Engineer: The target is the SelB fourth winged-helix domain-containing protein from unclassified Acidobacteriota.

Target sequence: MRFLVDGKRLARVGGKWVVHREVLDEIVASLRGWGVESFDVAAFKERFGLTRKLAIPILEWLDSERVTRREGERRRLVRPRPAPTPDA

Starting binder: MSEEEKELLAIAIAALIAAGEGEAAFEPDDEEDRKLKEKYKKEYKDPEEALKKAEEKGIESVTAYRLEDGSFNVIARLKDGRVRLAIWRPN

Backbone model:
Amino acid sequence: MRFLVDGKRLARVGGKWVVHREVLDEIVASLRGWGVESFDVAAFKERFGLTRKLAIPILEWLDSERVTRREGERRRLVRPRPAPTPDA
Amino acid sequence: MSEEEKELLAIAIAALIAAGEGEAAFEPDDEEDRKLKEKYKKEYKDPEEALKKAEEKGIESVTAYRLEDGSFNVIARLKDGRVRLAIWRPN
């Protein structure tokens, strides 16, 4: 069980939500460990136990961070790309 | 653990359980949201009982961040590897 009392590492998510970066990082890590390539809002809400009021702003933040890409009614998880390496 | 830290833990757990049971933002959109907020504040005032209830709900760990506006961002890891998020506002 952990407490962190620190308001300096915040991100604004949507118009009214302020979310700690560690929380967002945990969401990203969980999403990447989920094992799906795409999902809809309902699946996202169920996995994280969220209501639409919070889920939609978080998804939009994920889009803006290029973690996800919106494709109509679904979102695709954007895979991290390794940096190109020069040939030895 | 200080008495302040124990109180923050209880609030964090209450927000997390409310999130898992429905409209968890604790923003007063209607009378039901206000009732739910007050219910969980009263039920989870005791940190020892809050921890016990969290374990019963399959929660392995809880992390709470108190923000400057008095709100809390709470994230939990469940024993099955999922995470759950709640935001609790004191008003």

Analyst: Every structure and effect here is derived from computational prediction, not measurement.

Engineer: Suppose the binder carries V62→Y + F72→I. Is it predicted to bind more poorly?

Analyst: No, better, and it becomes the template. Strand residue 62 still touches target M1 and gains a backbone hydrogen bond to target R2, as does binder A64, suggesting closer strand pairing. Position 72 has no steady contact either way.

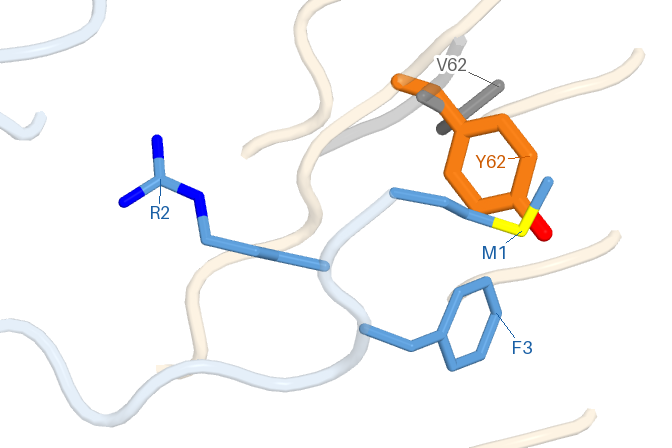
V62→Y beside target M1, R2 and F3, with the old side chain gray, the new one orange and target residues blue. Throughout, dashed lines are the polar contacts of just the one model drawn; the text counts only contacts that most of the models share.

Engineer: Is the Y65→F + G81→E variant a stronger predicted binder than the template?

Analyst: No, weaker. Strand residue 65 loses its hydroxyl but stays against target H20 and V23, while E81 only grazes the target. Binder D30 loses its salt bridge to target K53, though neither swap clearly explains that.

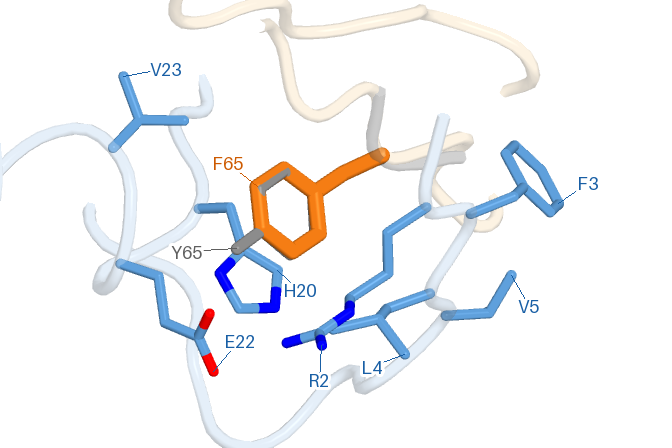
Y65→F with target H20, E22 and V23.

Engineer: How does E27→R + A64→M affect predicted affinity?

Analyst: It decreases. Loop residue E27 forms a salt bridge with target K16, whereas arginine puts positive charge near target K16 and K53, probably repelling them. M64 also loses the backbone hydrogen bonds to target R2 and L4.

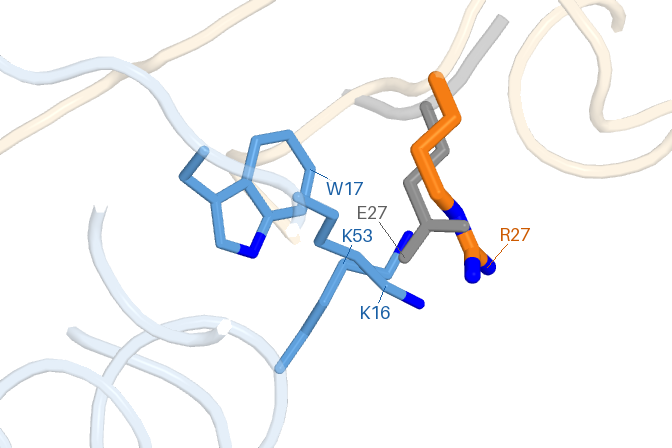
E27→R with target K16, W17 and K53.

Engineer: Categorise E27→D + A64→V: enhancing, reducing or neutral for predicted affinity?

Analyst: Enhancing, so this is the new template. The shorter aspartate keeps the salt bridge to target K16, and V64 trades backbone hydrogen bonds for hydrophobic contact with target F3. Either swap could account for the gain.

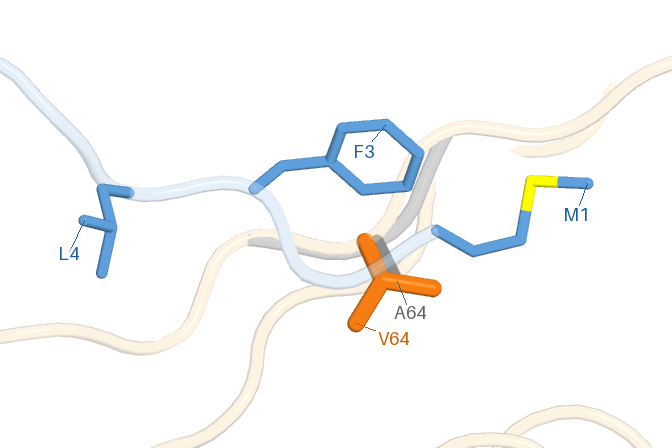
A64→V with target M1, F3 and L4.

Engineer: Does predicted binding survive E21→L + R84→H intact?

Analyst: Yes, about unchanged, and the template stays. Helix position 21 makes no steady target contact, and histidine at strand position 84 rests against target F48 and G49 as arginine does.

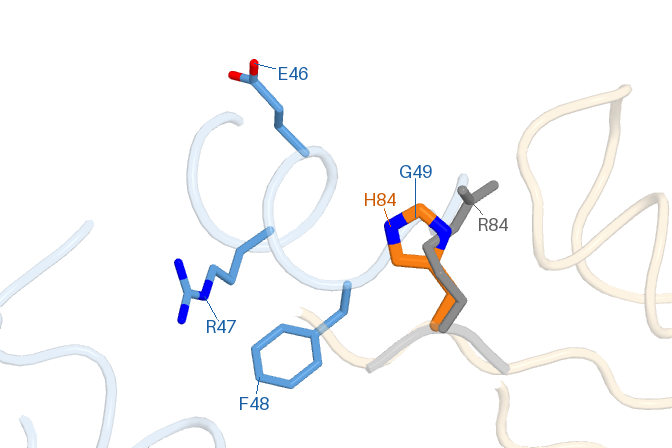
R84→H with target E46, R47, F48 and G49.

Engineer: Compare Y65→F + N73→T + R89→P with the template: which is predicted to bind more tightly?

Analyst: The template, by far. Binder N73 hydrogen-bonds to the backbone of target V18 and H20, while threonine only touches target V23. Proline gives up loop residue R89's hydrogen bond to the target K16 backbone and its packing against target W17. F65 keeps its neighbours, so the lost hydrogen bonds are the likelier cause.

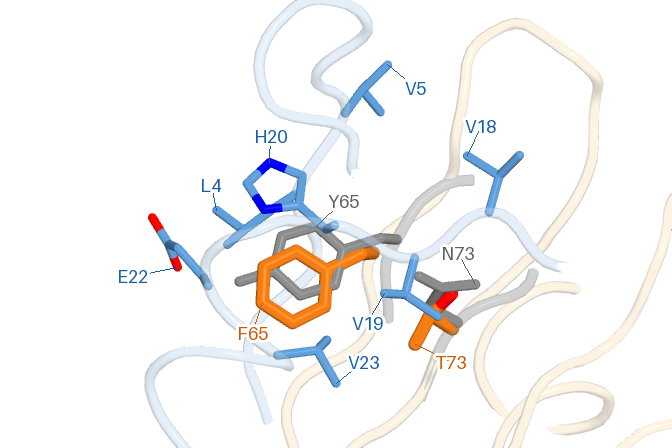
Y65→F + N73→T with target V18, H20, E22 and V23.

Engineer: Suppose we make D27→V + D33→A + R77→N. Is the binder predicted to be poorer?

Analyst: Yes, much poorer, with no reliable placement on the target. In the template, D27 pairs with target K16, helix residue D33 pairs with target K53, and R77 only brushes target E26. Removing the acids facing those lysines plausibly does the damage.

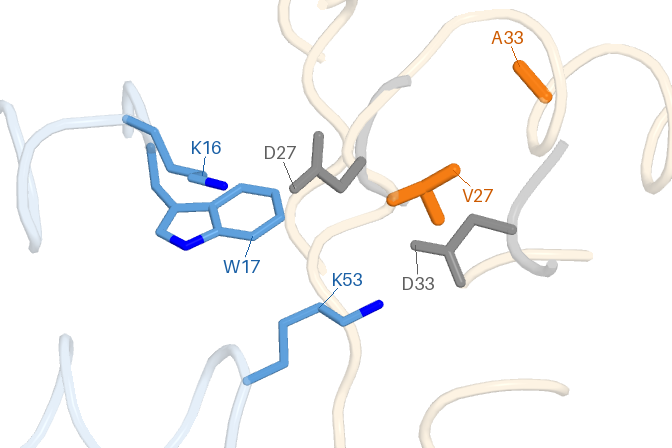
D27→V + D33→A laid onto the template's pose, with target K16, W17 and K53.

Engineer: Is G20→L + V83→I a stronger predicted binder?

Analyst: Yes, stronger, and it becomes the template. At strand position 83, isoleucine keeps valine's contacts with target S30 and F48 and also reaches target I27, perhaps filling that patch better. Helix position 20 has no steady target contact, but could contribute indirectly.

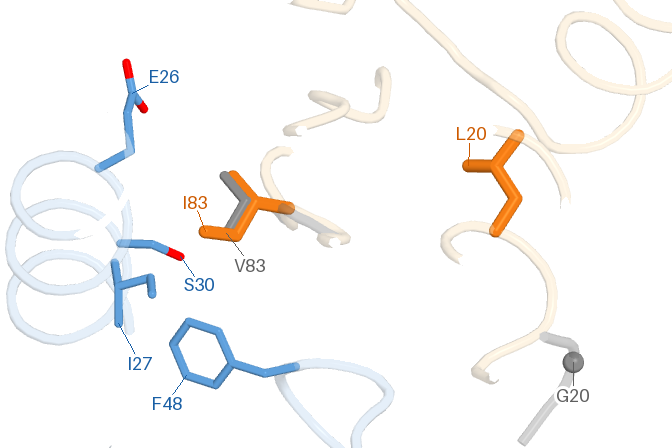
V83→I + G20→L with target E26, I27, S30 and F48.

Engineer: Evaluate the effect of L85→Y + I87→Q on predicted affinity.

Analyst: It falls sharply. Tyrosine leaves leucine's partners, target I27 and L50, for target V19, V23 and L54. Glutamine hydrogen-bonds to the target V18 backbone but loses isoleucine's packing against target V19 and L54. This greasy surface seems to prefer aliphatic side chains on the binder's strand.

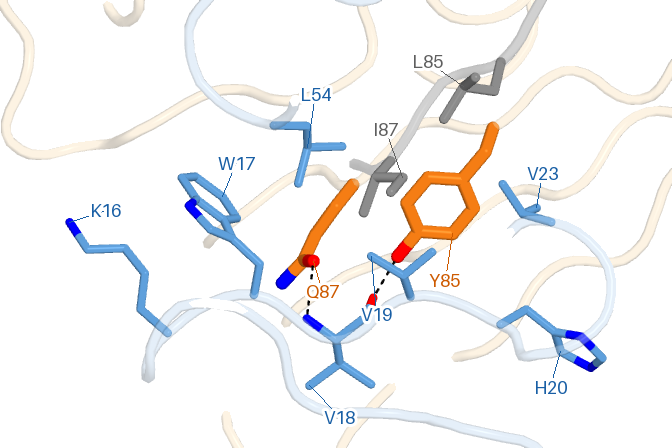
L85→Y + I87→Q with target W17, V18, V19, V23 and L54.

Engineer: Is T63→E + R84→K predicted to be enhancing, reducing or neutral?

Analyst: Strongly reducing. Strand residue E63 gains a salt bridge to target R2 but sits near the like charge of target E26. Lysine loses R84's hydrogen bond to the target R47 backbone and hardly reaches target F48 and G49, so keeping the charge does not preserve the fit.

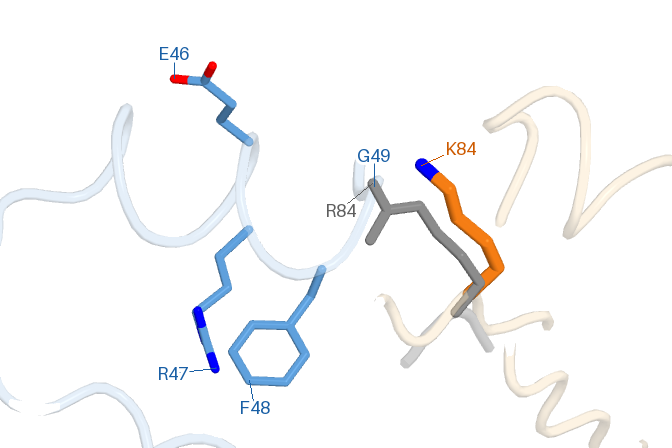
R84→K with target E46, R47, F48 and G49.

Engineer: Does binding survive D33→N + N73→Y + I75→F in the prediction?

Analyst: No, it weakens greatly, and no dependable binding arrangement emerges. The swaps remove the charge paired with target K53, replace the amide bonded to the target V18 and H20 backbone, and put a ring beside target E26. Lost polar contacts and crowding are both possible causes.

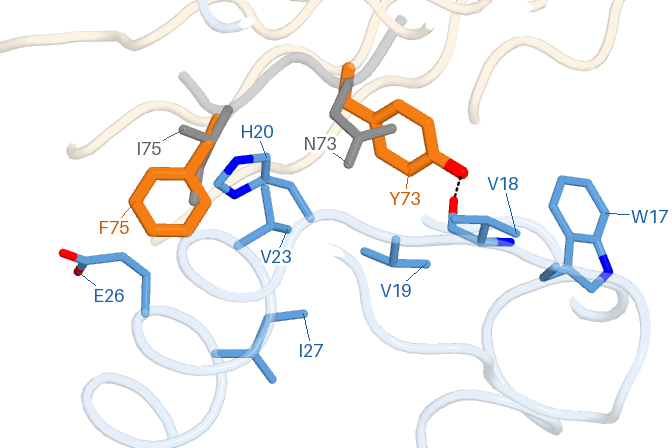
N73→Y + I75→F with target V18, H20, V23 and E26.

Engineer: Which is predicted to bind more tightly, L67→F + I83→F or the template?

Analyst: The template. On the strand, F67 keeps target L10, V18 and H20 but loses V19. F83 loses target I27 and S30 and only skims F48. Flat rings appear to fit less well here than branched side chains.

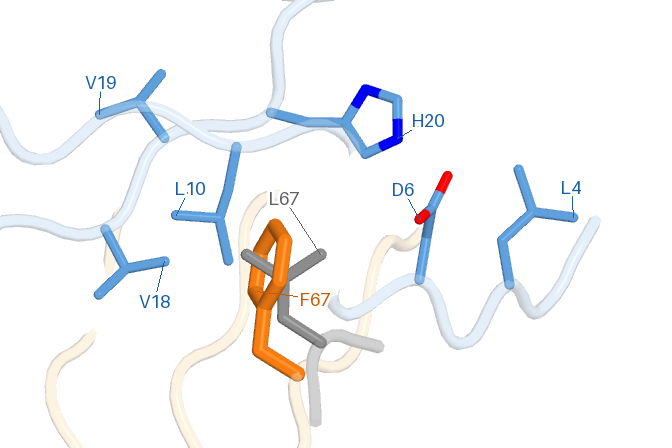
L67→F with target L10, V18, V19 and H20.

Engineer: Suppose A25→M + D69→I are present. Is predicted binding poorer?

Analyst: Yes, far poorer. Both loop positions keep their partners: target W17, K53 and L54 for 25, and target V18 for 69. Those contacts don't explain the drop, but binder L67 loses target V19 and binder N73 loses its hydrogen bond to target V18, suggesting a local shift.

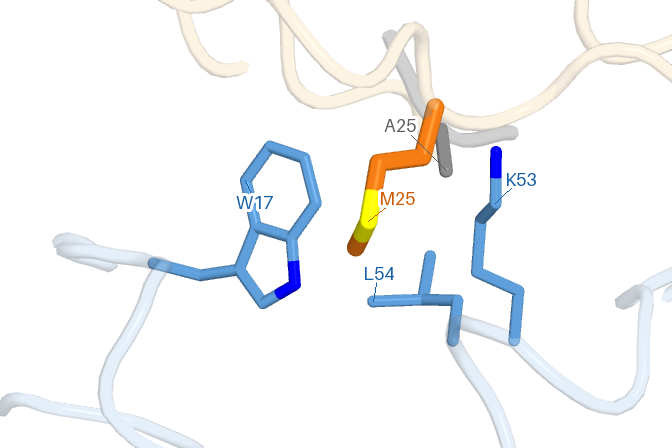
A25→M with target W17, K53 and L54.

Engineer: Is Y65→E + I83→M predicted to be stronger than the template?

Analyst: No, much weaker. In this template Y65 lies against target H20, E22 and V23 and hydrogen-bonds to E22. Glutamate keeps only the H20 contact and probably repels target E22. M83 retains target I27 and F48, exchanging S30 for E26.

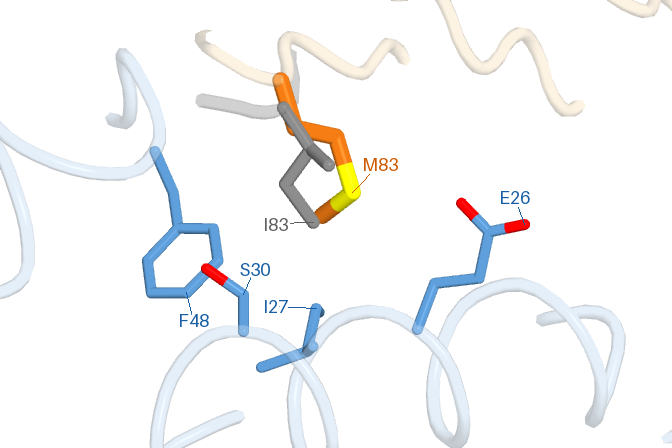
I83→M with target E26, I27, S30 and F48.

Engineer: What does L8→T + V64→Y + I87→L do to predicted affinity?

Analyst: It increases, and this becomes the template. Helix position 8 loses target F3, position 64 loses target M1 and R2, and L87 keeps target W17, V19 and L54. Binder D27 gains packing against target K16 and W17. The contacts don't single out a cause, but those at the target's N-terminus look dispensable.

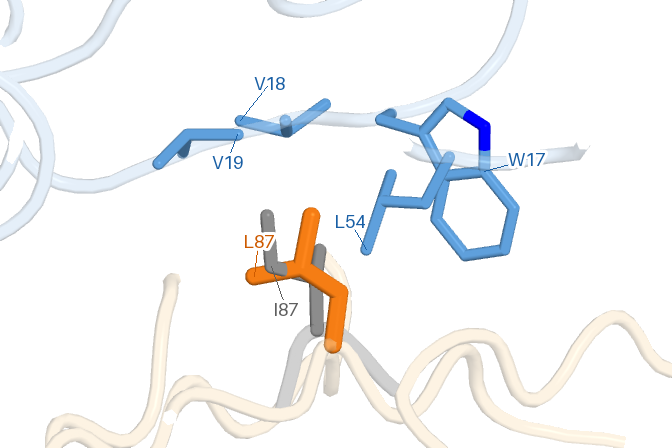
I87→L with target W17, V18, V19 and L54.

Engineer: How would you categorise R84→K + L87→I for predicted affinity?

Analyst: Reducing. Lysine again loses the hydrogen bond to the target R47 backbone and loosens against target F48 and G49. I87 touches the same residues as leucine, so suspicion falls on position 84, although neither swap is isolated.

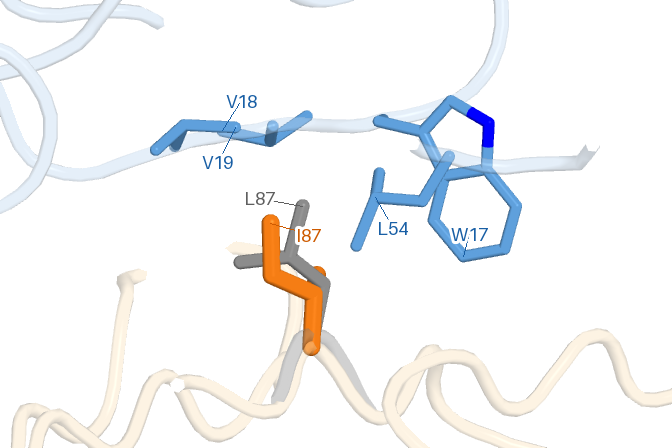
L87→I with target W17, V18, V19 and L54.

Engineer: Does predicted binding come through Y65→T + D69→I intact?

Analyst: No, it weakens. Threonine seems too short to replace the ring, losing target E22 and V23 and only brushing H20. I69 still touches target V18, but as in the earlier D69→I variant, binder L67 loses target V19 and binder N73 loses its bond to target V18. Aspartate may help hold this loop in shape.

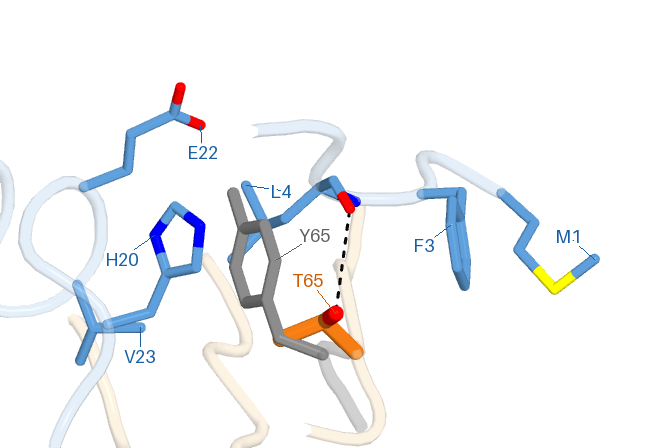
Y65→T with target H20, E22 and V23.

Engineer: Which design comes out best overall?

Analyst: The template from L8→T + V64→Y + I87→L, which also carries G20→L, E27→D, V62→Y, F72→I and V83→I. It is predicted to bind far better than the start, with a confidently modelled interface.

Final binder: MSEEEKETLAIAIAALIAALEGEAAFDPDDEEDRKLKEKYKKEYKDPEEALKKAEEKGIESYTYYRLEDGSINVIARLKDGRIRLALWRPN

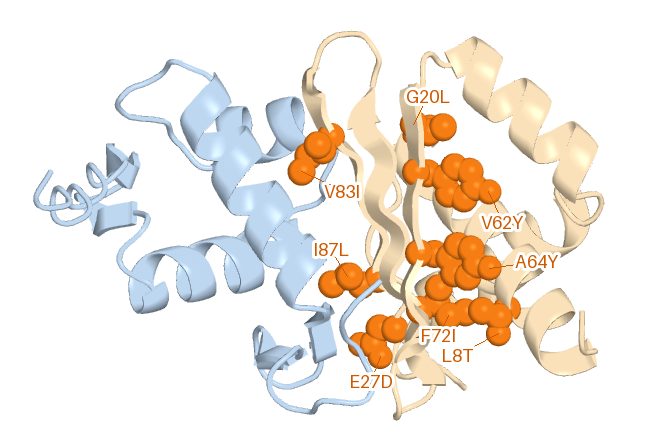
The whole final complex, with the target pale blue, the binder pale orange and side chains that differ from the start as orange spheres.

Engineer: What does this target want from a binder?

Analyst: The predictions favor branched aliphatic side chains on the binder's strands: L67 against target L10, V18 and V19, I83 against target I27 and F48, L85 against target L50, and L87 against target W17, V19 and L54. They favor tyrosine at 65, across target H20, E22 and V23, and acids at binder positions 27, 30 and 33, facing target K16 and K53. Binder N73, R84 and R89 supply hydrogen bonds to the target backbone, although histidine appears tolerated at 84.

They disfavor variants that remove or reverse those acids, add acids near target E22 or E26, or put rings at 67, 73, 75, 83 or 85. Variants with lysine at 84, glutamine at 87 or isoleucine at 69 also fare worse. Because the swaps come in groups, each single-position preference remains an inference.